The target was a bacterial cyclic-phosphate processing Receiver domain-containing protein: MKVYLDDERDTPEGWVRSYWPEEVIELLKSGNVTEISLDHDLGDDDHGTGYDVVLWIEEAVITRGFVPPIMKVHSANSSARMKMELGIQNINSKVGR

The starting design was an 87-residue minibinder: QRRRGRSRMTLREIDKIFEAQLEAALAEVEKNPSPQIYQALLARAQAGTQGQTQIKVKNPKGFSRRELRHVIEIITLAELRDELLAN

The two are predicted to dock like this:
């Protein structure tokens, strides 16, 4: 399945919507997620951001050999996008992509 | 080692370096702000995006603190990205 993390934008056809990082993380634990596309700003930073998903994936890769999905970012927040993309590049490097 | 030049740092370690560099840079600018410094920072940040986004500020000669922090975040991330890729 392909997972779209966003609180506002219309979900692309063929994608499953999640609103919060913990929802994406539960889906990732199922082993059925092939691709994710992450917004960063979800309307309440105290409830989490898209970066929390990137952090969870890295920890799962390092500690449990988790095979990450294809990871994309669709945030309009320039600094958040750069930070998430840097994180994704670092994860991909660890898993030989 | 399986791959030469590959970063060994976790994202949490990278985050600590980023926050330290960001706060140090922000404090330095706030000591002696000037229109020339703000314009130079905007140019550096815009170059750091590599043409992928347009950075918008209300006045390029005088940022709000939120705008200044955002501009410096981009500069710091671009420098950190380039440093990590050089390894």
């Amino acid at each position: 399945m392909k997972v779209y993390l966003d609180d506002e934008r219309d979900t692309p056809e063929g994608w499953v919507r999640s609103y919060w990082p913990e929802e994406v993380i539960e889906l990732l634990k199922s082993g059925n997620v092939t691709e994710i596309s992450l917004d960063h700003d979800l309307g309440d930073d105290d409830h989490g951001t898209g970066y929390d998903v990137v952090l969870w994936i890295e920890e799962a890769v390092i500690t449990r050999g988790f095979v990450p999905p294809i990871m994309k970012v669709h945030s309009a927040n320039s600094s958040a996008r750069m930070k998430m993309e840097l994180g994704i590049q670092n994860i991909n490097s660890k898993v030989g992509r | 080692q399986r791959r030469r030049g590959r970063s060994r740092m976790t994202l949490r370690e990278i985050d600590k370096i980023f926050e330290a560099q960001l706060e140090a840079a922000l404090a330095e600018v706030e000591k002696n702000p000037s229109p020339q410094i703000y314009q130079a920072l905007l140019a550096r940040a815009q170059a750091g995006t590599q043409g992928q986004t347009q950075i918008k500020v209300k006045n390029p000669k005088g940022f709000s603190r939120r705008e200044l922090r955002h501009v410096i975040e981009i500069i710091t991330l671009a420098e950190l990205r380039d440093e990590l890729l050089a390894n």

The site was largely helical. In binder helix 1, L11 lay against target V54, L55, E58, G87 and N90, while D15 met target Y51 and K83. Binder helix 3 ran along target S78, S79, M82, K83 and L86. All structures and binding effects were computed rather than measured.

## Trial 1: L77K

With L77K, recognition of the target was predicted to deteriorate sharply. The helix 3 leucine had rested against target S79, M82 and K83, whereas the variant could not be placed reliably. A positive charge probably suited neither the nonpolar methionine nor the neighbouring lysine.

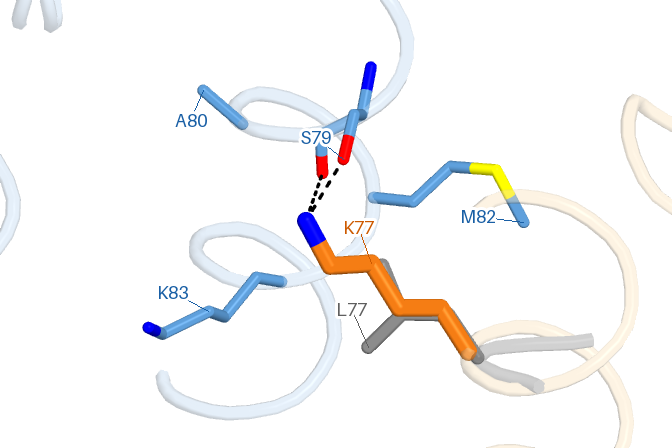
Binder L77K, with the old side chain gray, the new one orange, and target S79, A80, M82 and K83 blue. The close-ups each come from a single predicted structure, whose polar contacts are dashed; a bond that most other predictions lack is treated as absent in the text.

## Trial 2: A78I

For predicted binding, A78I was detrimental. The helix 3 alanine had only grazed target M82. Isoleucine made fuller contact, but binder T53 lost its hydrogen bond to target S78, suggesting that the added bulk disturbed the fit nearby.

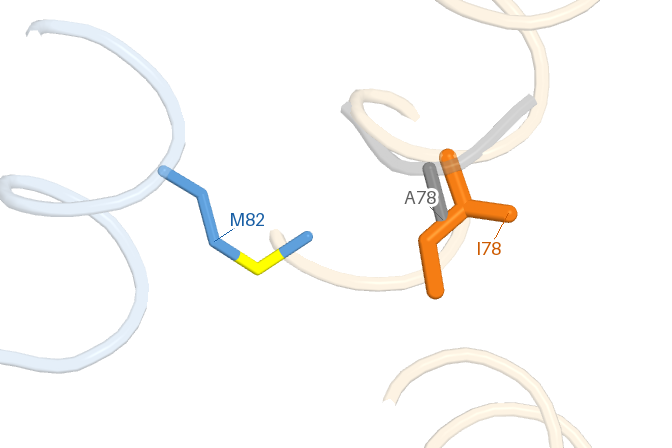
Binder A78I beside target M82.

## Trial 3: T49L

T49L gave what was predicted to be a better binder, and became the baseline. The helix 2 threonine had no persistent target contact, and leucine only brushed target M82. Elsewhere, binder L11, F18 and H70 gained contacts with target I91, K83 and S78, respectively. Binder M9 lost its backbone hydrogen bonds to target N90 and K94, and L11 left target L55. The benefit may therefore have been indirect, through a change in how the binder sat.

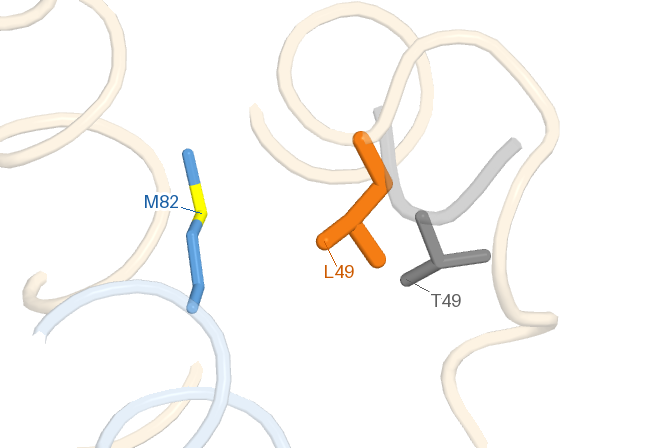
Binder T49L near target M82.

## Trial 4: L77Y

Recognition was expected to deteriorate with L77Y. Tyrosine kept contact with target M82 and K83 but not S79, and binder D15 lost its salt bridge to target K83. Although the hydrogen bonds of binder M9 returned, the ring apparently fitted less well than leucine.

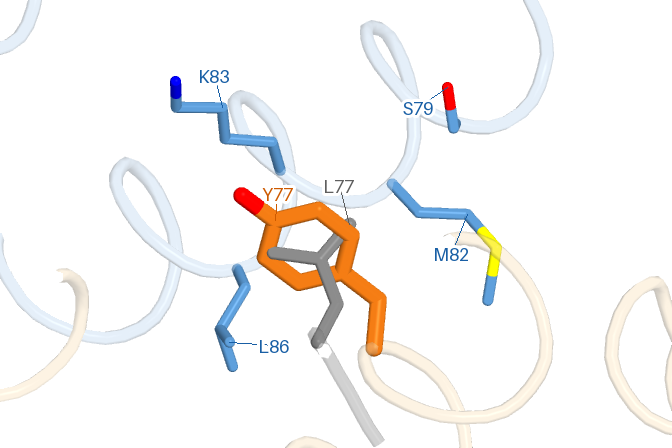
Binder L77Y with target S79, M82, K83 and L86.

## Trial 5: L77E

For modelled binding, L77E was strongly detrimental. Glutamate touched target K83 but gave up S79 and M82, and the salt bridge from binder D15 disappeared. Since both charges had fared badly here, the position seemed to need nonpolar surface.

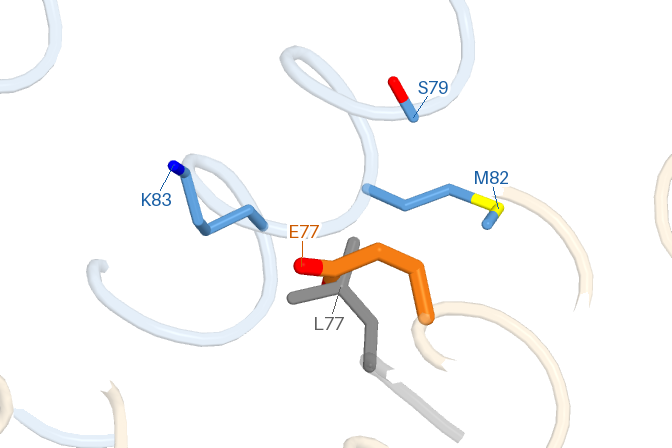
Binder L77E with target S79, M82 and K83.

## Trial 6: E73Y

E73Y yielded a much poorer predicted binder than the baseline. The helix 3 glutamate had hydrogen-bonded to target S79. Tyrosine stayed against the serine without that bond, perhaps because its long, rigid ring put the hydroxyl out of position.

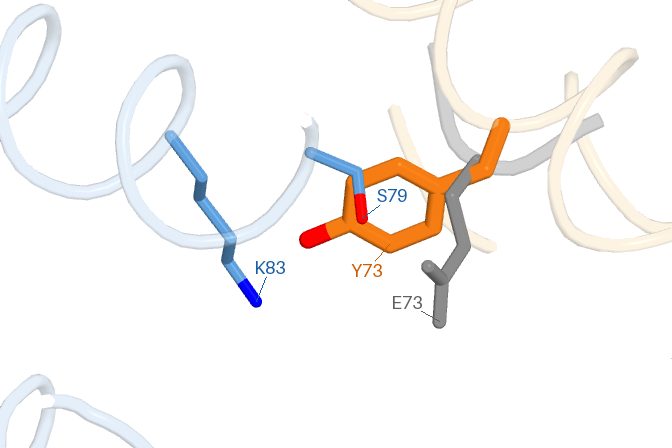
Binder E73Y beside target S79 and K83.

## Trial 7: E73L

With E73L, computed recognition fell steeply. Leucine also remained against target S79, but its side chain could not accept a hydrogen bond. Binder D15 regained its hydrogen bond to target Y51, which evidently did not compensate.

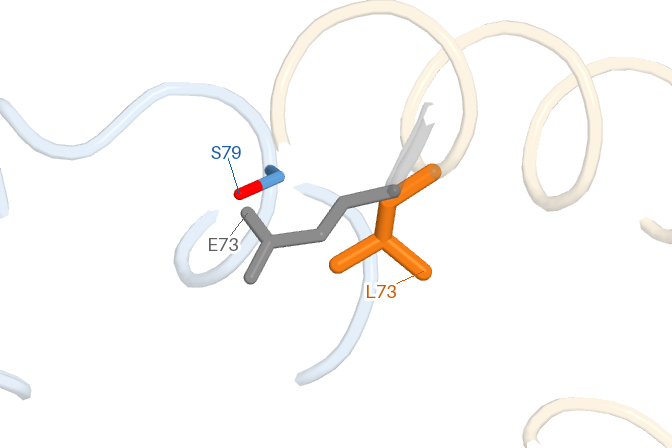
Binder E73L beside target S79.

## Trial 8: L84Y

For predicted binding, L84Y was beneficial, and it joined T49L in the baseline. Near the end of helix 3, tyrosine preserved leucine's contact with target L86 and its backbone hydrogen bond to target N90, while binder D15 gained a hydrogen bond to target Y51. The broader ring may have steadied this region, although its own unchanged contacts did not explain the gain.

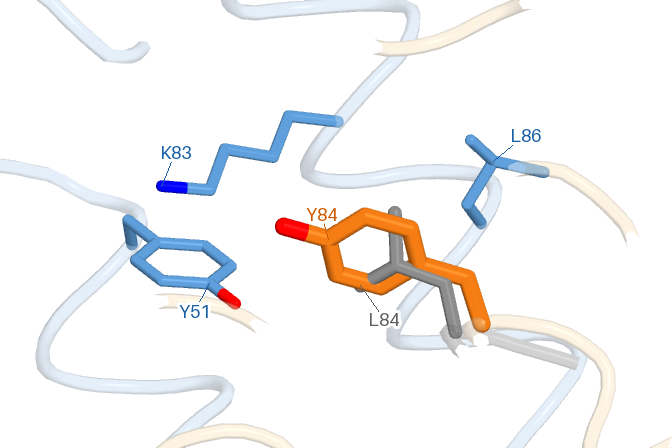
Binder L84Y with target Y51, K83 and L86.

## Trial 9: E19M

E19M was expected to make a far poorer binder. The helix 1 glutamate had lightly touched target K83, whereas methionine found no lasting partner. Binder D15 lost its hydrogen bond to target Y51, and binder Y84 disengaged. The acid may have supplied useful attraction to the lysine despite little direct contact.

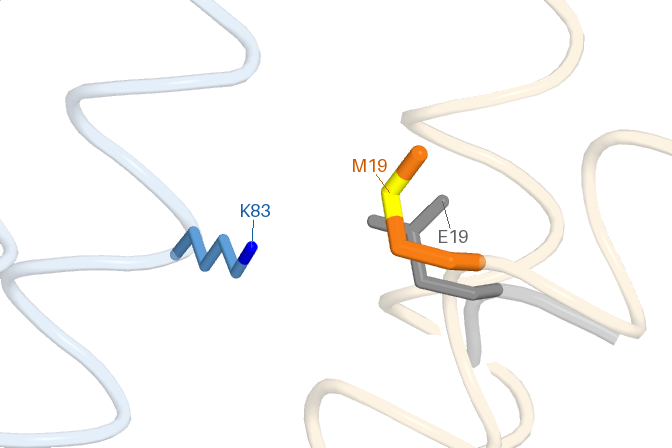
Binder E19M near target K83.

## Trial 10: Y84D

Recognition was predicted to suffer greatly with Y84D. Tyrosine had engaged target L86 and N90, but the aspartate variant had no dependable modelled placement. A short, charged side chain was presumably a poor cover for the target's leucine.

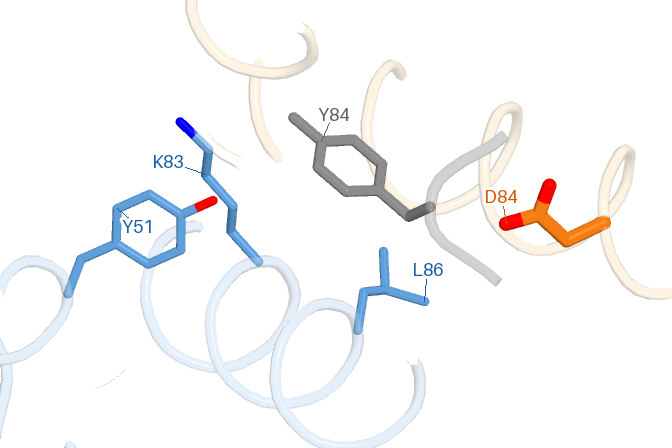
Binder Y84D, laid onto the earlier design's pose, with target Y51, K83 and L86.

## Trial 11: L77Y

L77Y, now made alongside binder Y84, was highly detrimental to computed binding. Tyrosine retained target M82, K83 and L86 but again lost S79. Target K83 once more lost its salt bridge with binder D15 and its contact with binder F18, suggesting that the ring crowded the lysine's surroundings.

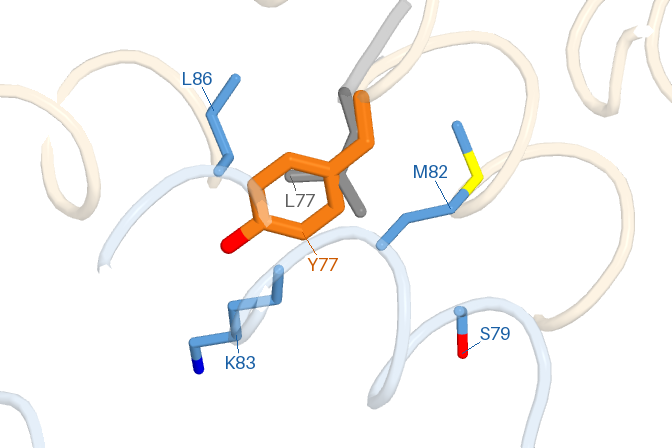
Binder L77Y among target S79, M82, K83 and L86.

## Trial 12: E73V

E73V produced a much weaker binder in the predictions. Valine touched target S79 without the glutamate's hydrogen bond, and farther along helix 3, binder Y84 parted from target L86 and N90. A smaller nonpolar residue thus seemed no answer to the missing bond.

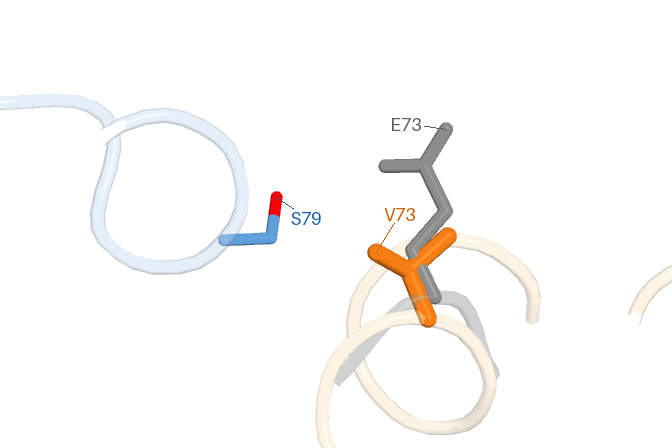
Binder E73V beside target S79.

## Trial 13: I74K

With I74K, recognition was expected to deteriorate markedly. This helix 3 position exchanged contact with target S79 for a hydrogen bond to target S78, while binder H70 ceased to nestle against either serine. The new bond was apparently worth less than the close fit it displaced.

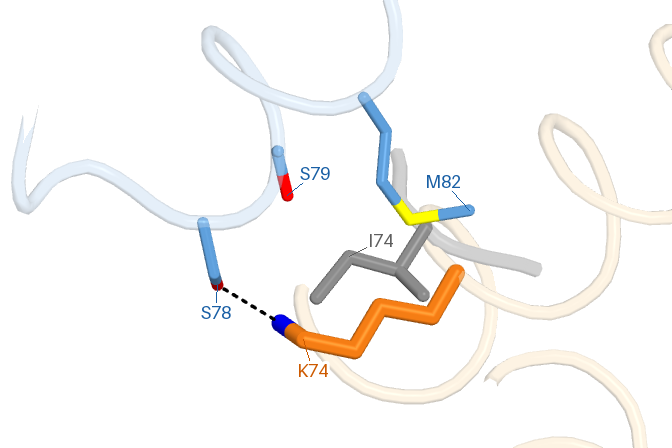
Binder I74K with target S78, S79 and M82.

## Trial 14: A86L

For modelled binding, A86L was very unfavourable. Alanine, in the binder's terminal loop, had skimmed target N90, while leucine held no stable contact. Binder L11 traded target N90 for Y51 and V54, binder E73 gained a salt bridge to target K83, and binder F18 left that lysine. These mixed changes did not clearly explain so large a decline.

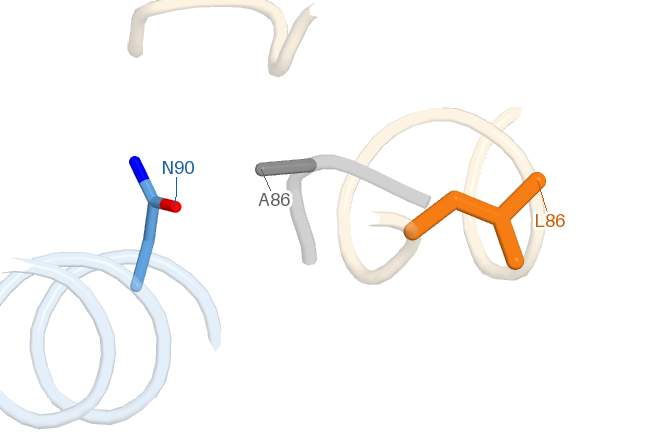
Binder A86L near target N90.

## Trial 15: L85H

L85H gave a far poorer predicted binder than the baseline. Leucine, at the end of helix 3, had leaned on target L86 and Q89. Histidine scarcely reached the glutamine, and binder Y84 lost its backbone hydrogen bond to target N90. The more polar ring probably held the helix end less well.

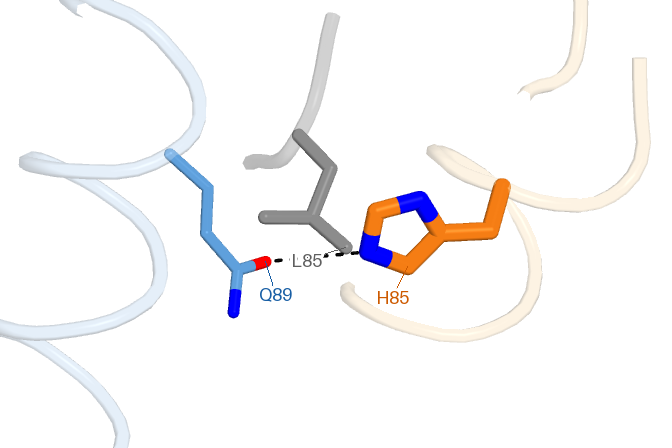
Binder L85H beside target Q89, with the old binder laid onto the new pose.

## Trial 16: E73R

Computed recognition deteriorated severely with E73R. Arginine kept contact with target S79 but lost the hydrogen bond, like every other replacement here. It also brought positive charge close to target K83, probably adding repulsion.

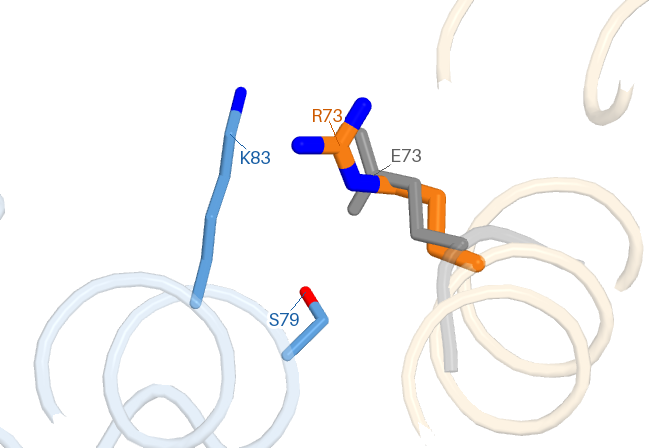
Binder E73R beside target S79 and K83.

## Trial 17: L11R

For predicted binding, L11R was strongly detrimental. Leucine had fitted against target E58, G87 and N90, with a backbone hydrogen bond to E58. Arginine reached target L55 and formed a salt bridge with E58, but surrendered the backbone bond and the glycine and asparagine contacts. Charge pairing seemingly could not replace the close seating of helix 1.

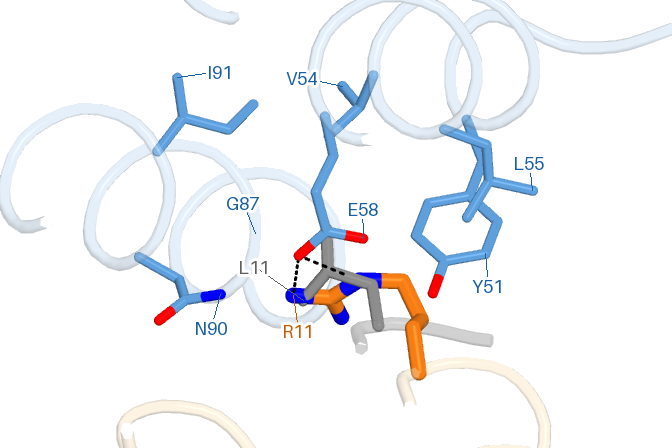
Binder L11R with target Y51, V54, L55, E58, G87, N90 and I91.

## Trial 18: F18A

F18A was modelled as a much poorer binder. The helix 1 phenylalanine had lain against target K83, whereas alanine made no consistent contact. Binder D15 lost its salt bridge to that lysine, and binder Y84 left target L86 and N90. The ring may have held the lysine's aliphatic stem in place for charge pairing.

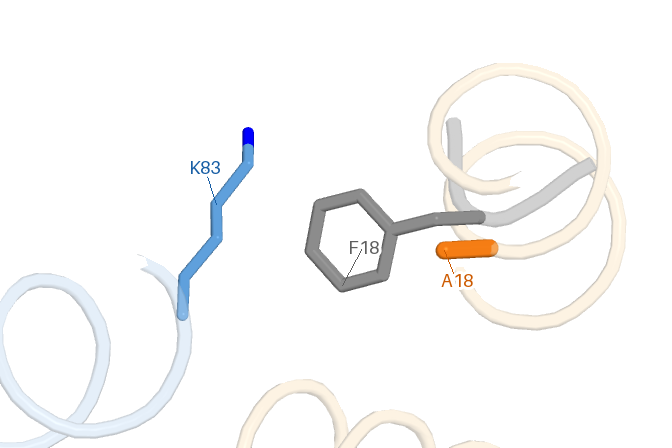
Binder F18A near target K83.

## The final design and the target's preferences

The best design carried T49L and L84Y, and was predicted to bind better than the start, with a confidently modelled interface: QRRRGRSRMTLREIDKIFEAQLEAALAEVEKNPSPQIYQALLARAQAGLQGQTQIKVKNPKGFSRRELRHVIEIITLAELRDEYLAN

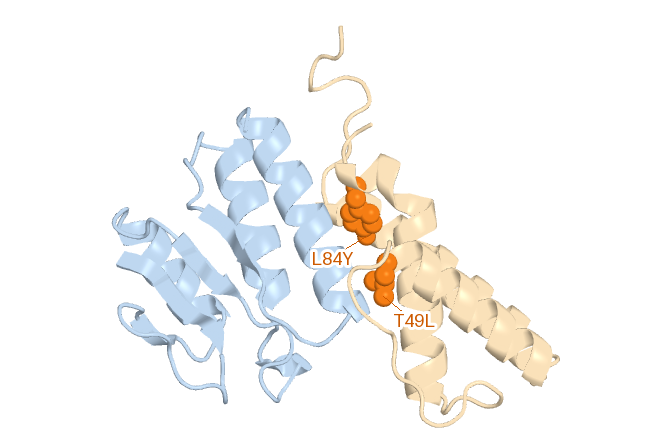
The final complex, with the target pale blue, the binder pale orange, and the side chains introduced by T49L and L84Y as orange spheres.

The predictions favoured nonpolar cover for target M82 and L86, flanked by specific polar contacts. On binder helix 3, they preferred leucine at 77 to a charge or a tyrosine, and glutamate at 73, the only residue tried there that hydrogen-bonded to target S79. Isoleucine at 74, tyrosine at 84 and leucine at 85 completed this face, and leucine at 49 on helix 2 finally rested against target S78.

On binder helix 1, they favoured leucine at 11 against target E58, G87 and N90, with an aromatic ring at 18 and an acid at 19 near target K83. Binder D15, T53 and H70 supplied hydrogen bonds but were never varied.

The predictions argued against positive charge at binder positions 11, 73, 74 and 77, negative charge at 77 and 84, and bulky aliphatic replacements for the alanines at 78 and 86. A new hydrogen bond or salt bridge did not improve predicted binding when it came at the cost of established close contacts.